Mutations in a minibinder against anaerobic ribonucleoside-triphosphate reductase-activating protein

The target was anaerobic ribonucleoside-triphosphate reductase-activating protein.

Target sequence: MKIRMSSTISYDSIVDGPGLRMVIWTQGCIHNCKECHNPQTHDLCGGFYMDTEEIINKVKSLKLQKGITLSGGEPFLQPEPLEEIAKEAKINGLDVWSYTGFTFEQLLDKKNRAYFKNLNLLKQIDILVDGKFIAEKKDISLKFRGSSNQRIIDVQKSLKYKQVFLVEQYMKDDLSIAE

Starting minibinder sequence: PSPQERELDYFLEAMVLLRRVIARRSGLSPNEIQDAMYDAEFQDIGVPSEAEALEILRELAAKHGVGATEADLRRIAAILGRSAAAQEERRRQQ

Computed backbone of the complex, before any changes:
């Protein structure tokens, strides 16, 4: 299966989730976020295709990484190839983090034509950072978030109980700063 | 390019054109344009035909107060129709 990438894979990120991360930088973001940390994903003429099998082979060879992170433009524009990669990461004992400009509720709205594809990808994700980047709410002190409107969600618990469960340890940074 | 690549490429092309139409044909702020584009992506993944794409685009334009011409919407719908055709081709090859 093919996936459109905005840049080569990162193997050494410590800012896109906890521990050392393999980051998959997807191409395709039309949200035109002002001050988005990945502006090259707005250039829909850029990027390149990779086979998911090539990426899966790289996942199988990881030695030091705690997990993978799905990021770049909008990962949920390409849920099927990312599901294949995330399944392999989980099989290899790696956790899976994903960013999205959508909300968890938007991804799981049954009126969404991609509902089943979104659900299938979400089943492979441990932590979702949801919500669009909002420049007016930018806060450089936040861990793993660009703006204060974004949430850090325990996906498997939220799917099980059909409501949003936040990962409080990562949300505490807002409260600490307020002090 | 493979049917899967053409499916995504046509979808992204349609969304670029839609964004330009919204910016030119509405008084929406940048945040409101972003909201309209999220709404378009939310509704459009897996659109089965050009005709359905056109109906979705008409509803979207009305919802967000976009004064898009019929010619604007038909052009975007035609591109989305090519994305849908590539999706169907991919399914038949699997």
């Amino acid at each position: 299966m093919k996936i459109r990438m905005s840049s080569t894979i990162s193997y050494d990120s410590i800012v896109d989730g906890p521990g050392l991360r393999m980051v998959i930088w997807t191409q395709g973001c039309i949200h035109n976020c002002k001050e988005c940390h990945n502006p090259q994903t707005h250039d829909l003429c850029g990027g390149f295709y990779m086979d998911t099998e090539e990426i899966i082979n790289k996942v199988k060879s990881l030695k030091l990484q705690k997990g993978i992170t799905l990021s770049g433009g909008e990962p949920f524009l390409q849920p099927e190839p990312l599901e294949e990669i995330a399944k392999e990461a989980k099989i290899n004992g790696l956790d899976v983090w994903s960013y999205t400009g959508f909300t968890f509720e938007q991804l799981l709205d049954k009126k969404n034509r991609a509902y089943f594809k979104n659900l299938n990808l979400l089943k492979q994700i441990d932590i979702l950072v949801d919500g669009k980047f909002i420049a007016e709410k930018k806060d450089i002190s936040l861990k793993f978030r660009g703006s204060s409107n974004q949430r850090i969600i325990d996906v498997q618990k939220s799917l099980k109980y059909k409501q949003v469960f936040l990962v409080e340890q990562y949300m505490k940074d807002d409260l600490s700063i307020a002090e | 390019p493979s049917p899967q690549e053409r499916e995504l490429d046509y979808f992204l092309e349609a969304m670029v054109l839609l964004r330009r139409v919204i910016a030119r044909r509405s008084g929406l702020s940048p945040n409101e344009i972003q909201d309209a584009m999220y709404d378009a992506e939310f509704q459009d993944i897996g659109v089965p035909s050009e005709a359905e794409a056109l109906e979705i685009l008409r509803e979207l334009a009305a919802k967000h107060g976009v004064g898009a011409t019929e010619a604007d919407l038909r052009r975007i719908a035609a591109i989305l129709g090519r994305s849908a055709a590539a999706q169907e081709e991919r399914r038949r090859q699997q």

All structures and binding outcomes described here were predicted by computer, and none was measured.

1. The mutation L12A, in helix 1 of the binder, was predicted to be strongly deleterious. L12 had rested against target R4 and G28, and with alanine there the binder could not be placed reliably on the target. Shortening the side chain probably removed packing that seated the helix. The starting design remained the current lead.

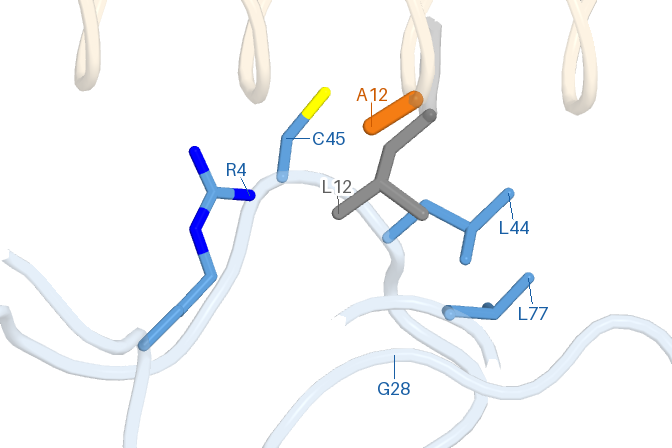
Binder mutation L12A, with the old side chain in gray, the new one in orange, and target R4, G28, L44, C45 and L77 in blue. Each close-up shows one of several predicted models, with close polar atoms joined by dashes; the text counts only contacts that most of the models share.

2. F42K, in helix 2, gave a far poorer predicted binder and was dropped. The phenylalanine ring had lain against target Q106, D109 and N112, whereas the lysine design had no well-defined binding mode. A flexible, charged chain was apparently no substitute for the broad ring, even with the target's acidic D109 nearby.

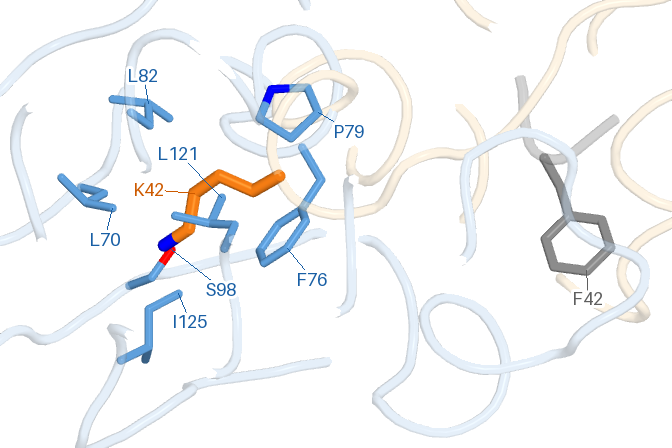
F42K overlaid on the earlier design's pose, with target residues including F76, P79, L82 and S98.

3. With D9I, in helix 1, the modelled interaction became much weaker, and the lead was unchanged. D9 had formed a salt bridge with target R4 and had both touched and hydrogen-bonded to target Y49. Isoleucine can supply neither the charge nor the hydrogen bond, which may explain why no dependable complex emerged.

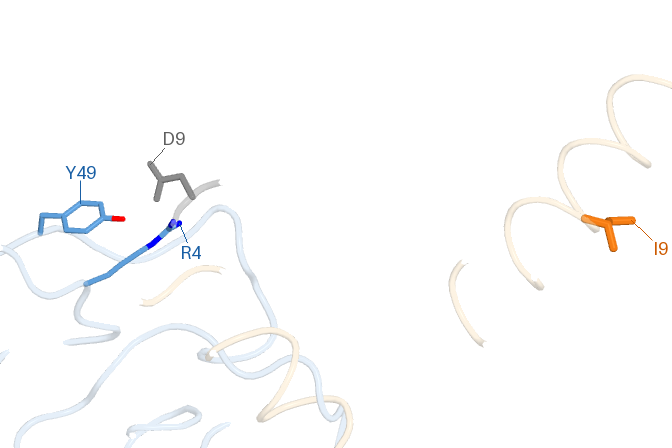
D9I overlaid on the earlier design's pose, with target R4 and Y49.

4. D9A put a small side chain at the same position and was predicted to be very harmful. The binder's placement again became uncertain, and the mutation was discarded. Since alanine is unlikely to crowd its neighbours, the result pointed to the missing carboxylate, more than the bulk of isoleucine, as the shared problem.

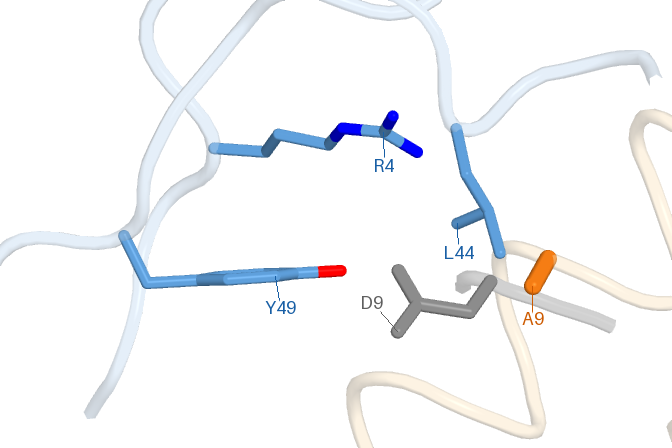
D9A, with target R4, L44 and Y49.

5. L8F, also in helix 1, was predicted to strengthen binding. Leucine had touched target R4 and Q78; phenylalanine kept these neighbours and also reached target L77. The larger ring plausibly buried more nonpolar surface against that leucine. This design became the current lead.

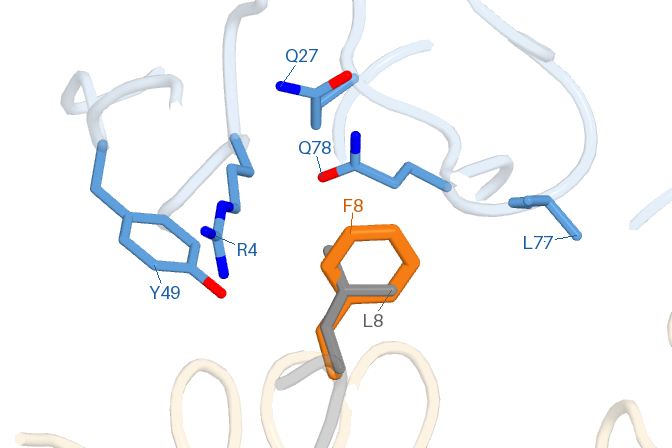
L8F, with target R4, Q27, Y49, L77 and Q78.

6. Adding E13M to helix 1 of the L8F lead was predicted to weaken binding greatly, and it was not kept. E13 had leaned on target L44, and the methionine design found no convincing position on the target. That contact did not explain the loss, since methionine would ordinarily suit a leucine neighbour.

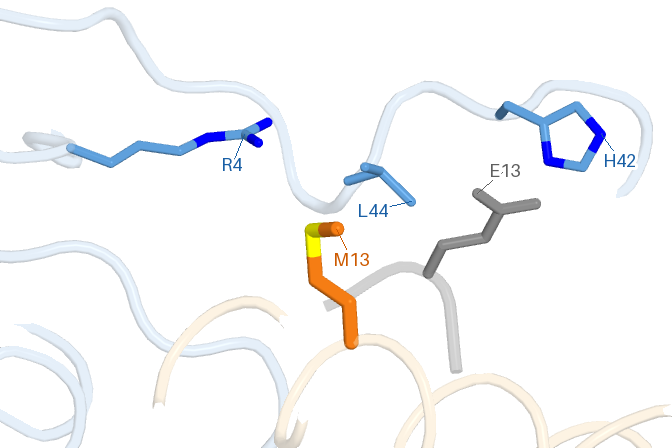
E13M overlaid on the earlier design's pose, with target R4, H42 and L44.

7. Q4R, near the start of helix 1, produced a poorer predicted binder than the current lead. Q4 had hydrogen-bonded to the backbone of target K2. Arginine lay along target M1 and K2 but bonded to target Q78 instead, and the binder shifted. Binder Q34 gained contact with target H31, but the salt bridge from binder D35 to target K132 was lost, as was the packing of binder L12 and Y38 against target R4 and G101, respectively. The new bond apparently did not repay these wider losses, and Q4 was retained.

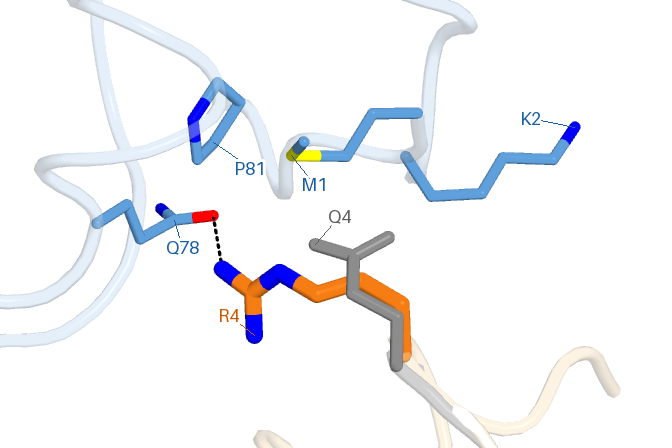
Q4R, with target M1, K2, Q78 and P81.

8. D9Q, in helix 1 of the L8F lead, was predicted to be highly deleterious and was set aside. No reliable bound arrangement was found. Glutamine can form hydrogen bonds but lacks the charge for a salt bridge with target R4. Together with D9I and D9A, this suggested that the site needed aspartate's negative charge, and perhaps its short reach too.

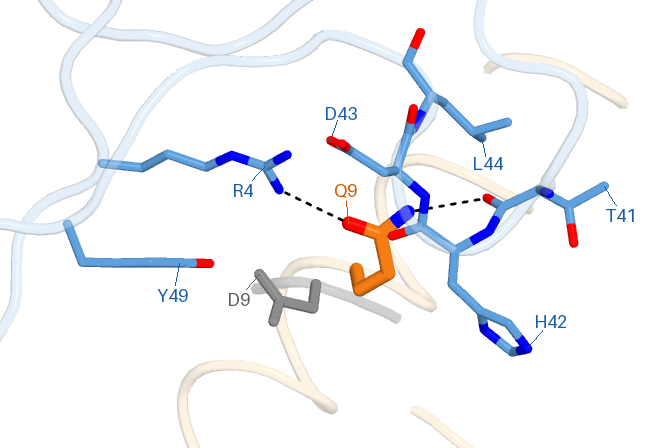
D9Q, with target residues including R4, L44 and Y49.

9. When V16I added a carbon to a helix 1 side chain, the modelled interaction grew weaker. Valine had touched target C33, whereas isoleucine met target L44 and the binder moved. Binder R19 gained a hydrogen bond to target H42, and binder Q34 and Y38 reached target H31 and Q106. However, binder L12, Y38 and F42 parted from target R4, G101 and N112, respectively. The cost may have come from this repositioning, which partly resembled that seen with Q4R. The lead kept V16.

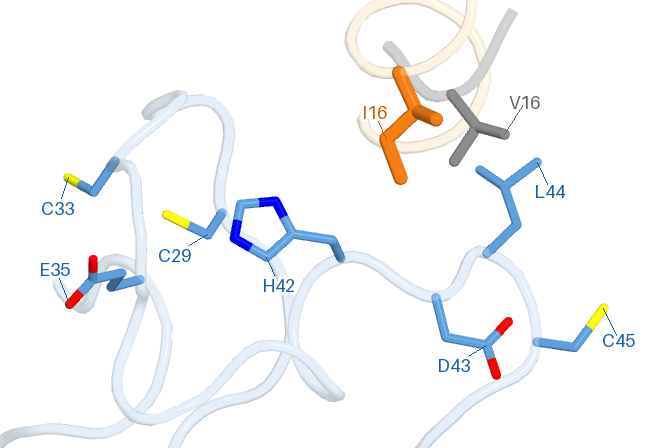
V16I, with target residues including C33, H42, L44 and C45.

10. D44L, at the end of helix 2, was predicted to be strongly beneficial. The aspartate had made no persistent contact with the target, and the new leucine only grazed target R113. Elsewhere, binder V47 came against target R113 and binder Q34 against target K132. The leucine's own contact hardly accounted for so large a gain; removing the charge or favouring the helix may have helped nearby residues settle. The design carrying L8F and D44L became the current lead.

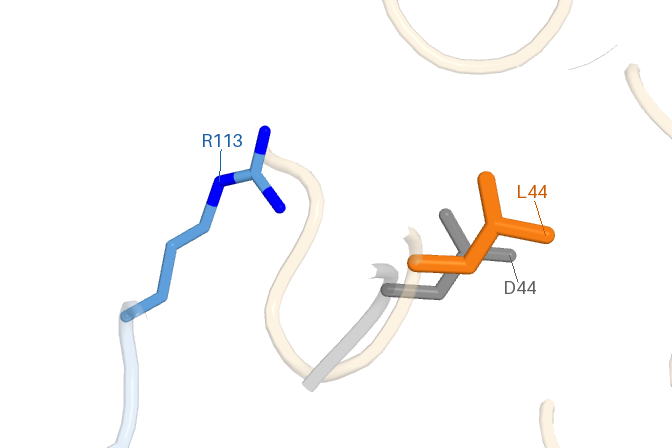
D44L, with target R113.

11. F8L restored the original helix 1 residue in the new lead and was predicted to be neutral. Leucine still met target R4 and Q78, but neither it nor binder F11 touched target L77, and binder R19 lost its hydrogen bond to the backbone of target I30. The ring's earlier advantage thus seemed to matter less once D44L was present. The lead stayed as it was, with F8.

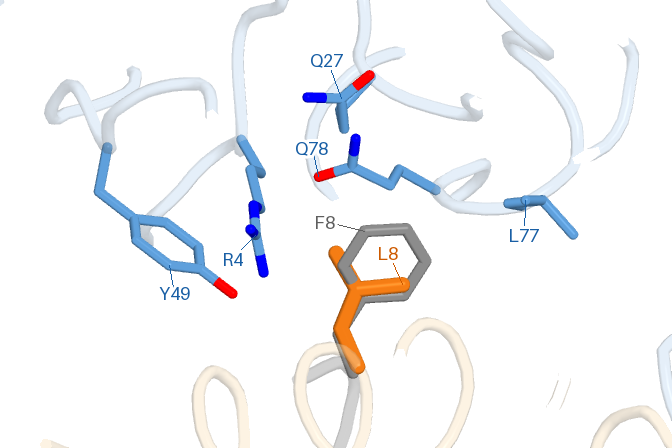
F8L, with target R4, Q27, Y49, L77 and Q78.

12. F42R, in helix 2, was predicted to weaken binding and was not carried forward. The ring's packing against target Q106, D109 and N112 gave way to a hydrogen bond between the backbones of binder R42 and target R113. Binder R19 also lost its bond to target I30. As with F42K, a positively charged chain seemed to cover this patch less well than a ring. The penalty was smaller here, but the two mutations were made in different leads and could not be compared directly.

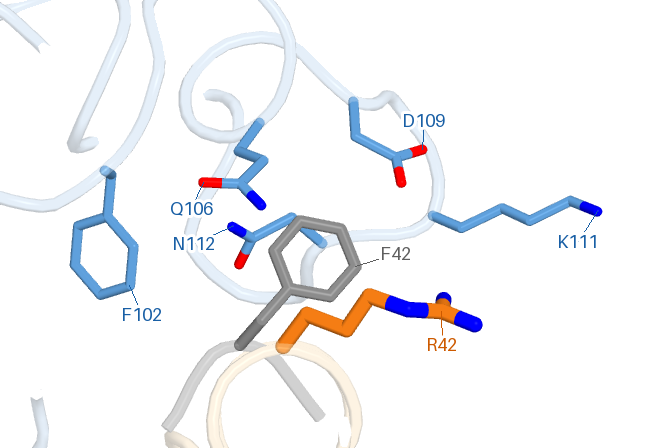
F42R, with target F102, Q106, D109, K111 and N112.

13. Q43L, at the next position in helix 2, was predicted to be harmless but no improvement, so Q43 stayed. Both residues hydrogen-bonded to target R113 through their backbone, which probably made the side chain unimportant. Binder I45 gained a backbone hydrogen bond to target R113 while leaving target L77. Target I30 lost its packing with binder M15 and its hydrogen bond with binder R19, with no evident net effect.

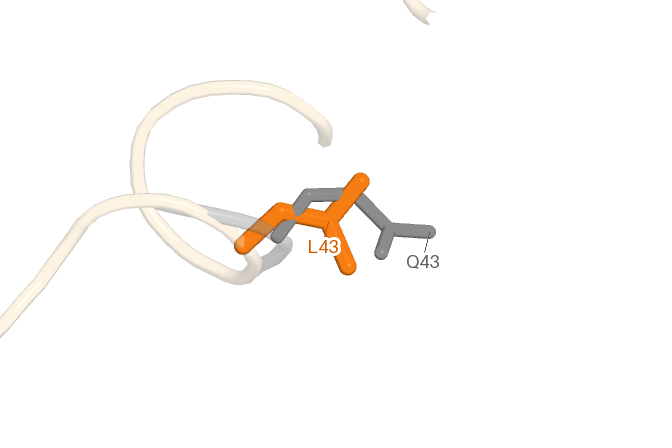
Q43L, with no target residue near enough to be drawn.

14. V16Y, in helix 1, left the modelled interaction about as strong as before and was not adopted. In this lead valine touched target C45, and tyrosine touched target C33 instead. Because a much larger residue was tolerated, bulk alone was an unlikely explanation for the V16I result, although that mutation had been made before D44L.

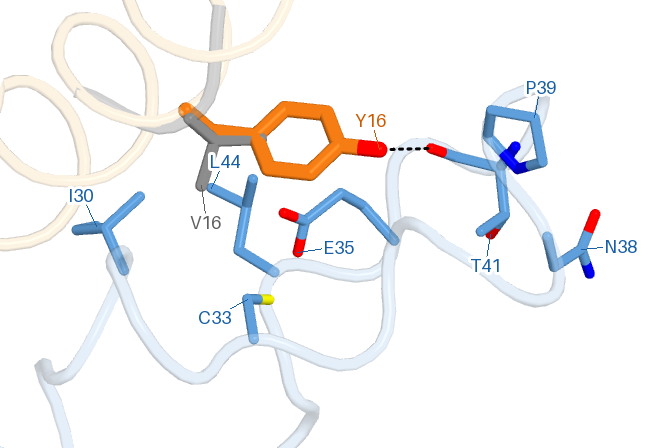
V16Y, with target residues including I30, C33, E35 and L44.

15. P48M, in the loop after helix 2, was predicted to be neutral. Proline had rested against target R113, which methionine only brushed. Meanwhile, binder F42 gained contact with target F102, and the backbone of binder I45 hydrogen-bonded to target R113. These changes may have offset one another, and the lead kept P48.

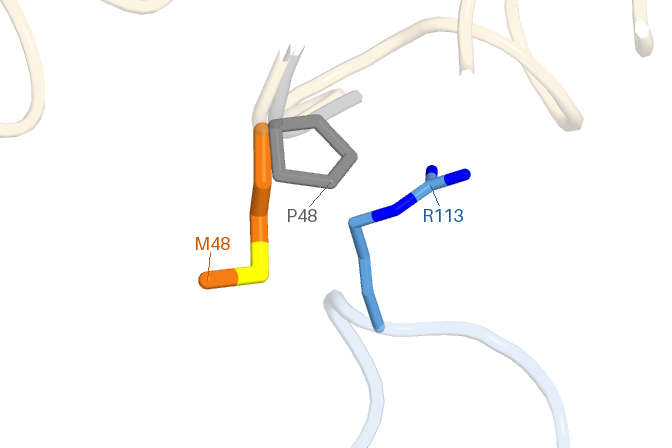
P48M, with target R113.

The best design overall was design 10, which carried L8F and D44L and was a far better predicted binder than the starting design.

Final sequence: PSPQEREFDYFLEAMVLLRRVIARRSGLSPNEIQDAMYDAEFQLIGVPSEAEALEILRELAAKHGVGATEADLRRIAAILGRSAAAQEERRRQQ

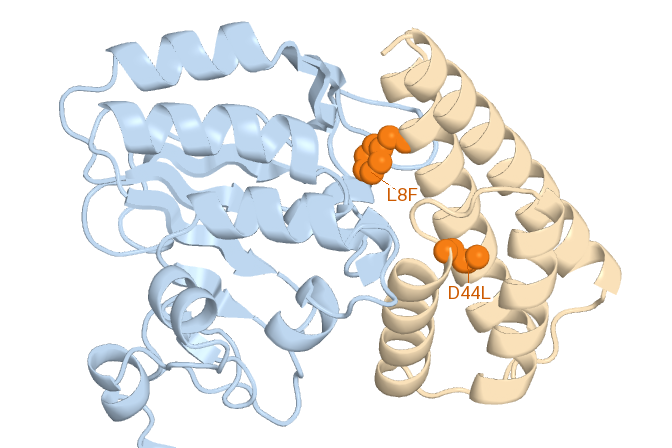
The whole final complex, with the target in pale blue, the binder in pale orange, and the side chains changed by L8F and D44L as orange spheres.

Against this target, the predictions favoured an interface carried mainly by binder helices 1 and 2. In helix 1, they favoured aspartate at position 9, paired with target R4 and Y49, and a sizeable nonpolar residue at position 12, also beside target R4. Glutamine was preferred to arginine at position 4, and glutamate to methionine at position 13, the latter for unclear reasons. At position 8, phenylalanine reached target L77, though leucine served about as well alongside D44L.

In helix 2, the predictions favoured an aromatic ring at position 42, against target Q106, D109 and N112, and leucine over aspartate at position 44, near target R113. Binder positions 43 and 48 each tolerated the replacement tried, while position 16 accepted tyrosine but fared worse with isoleucine. The changes most clearly to avoid were removing the charge at position 9, shrinking position 12, placing methionine at position 13 and putting a positive charge at position 42. New contacts that came with a shift of the binder also brought weaker predicted binding.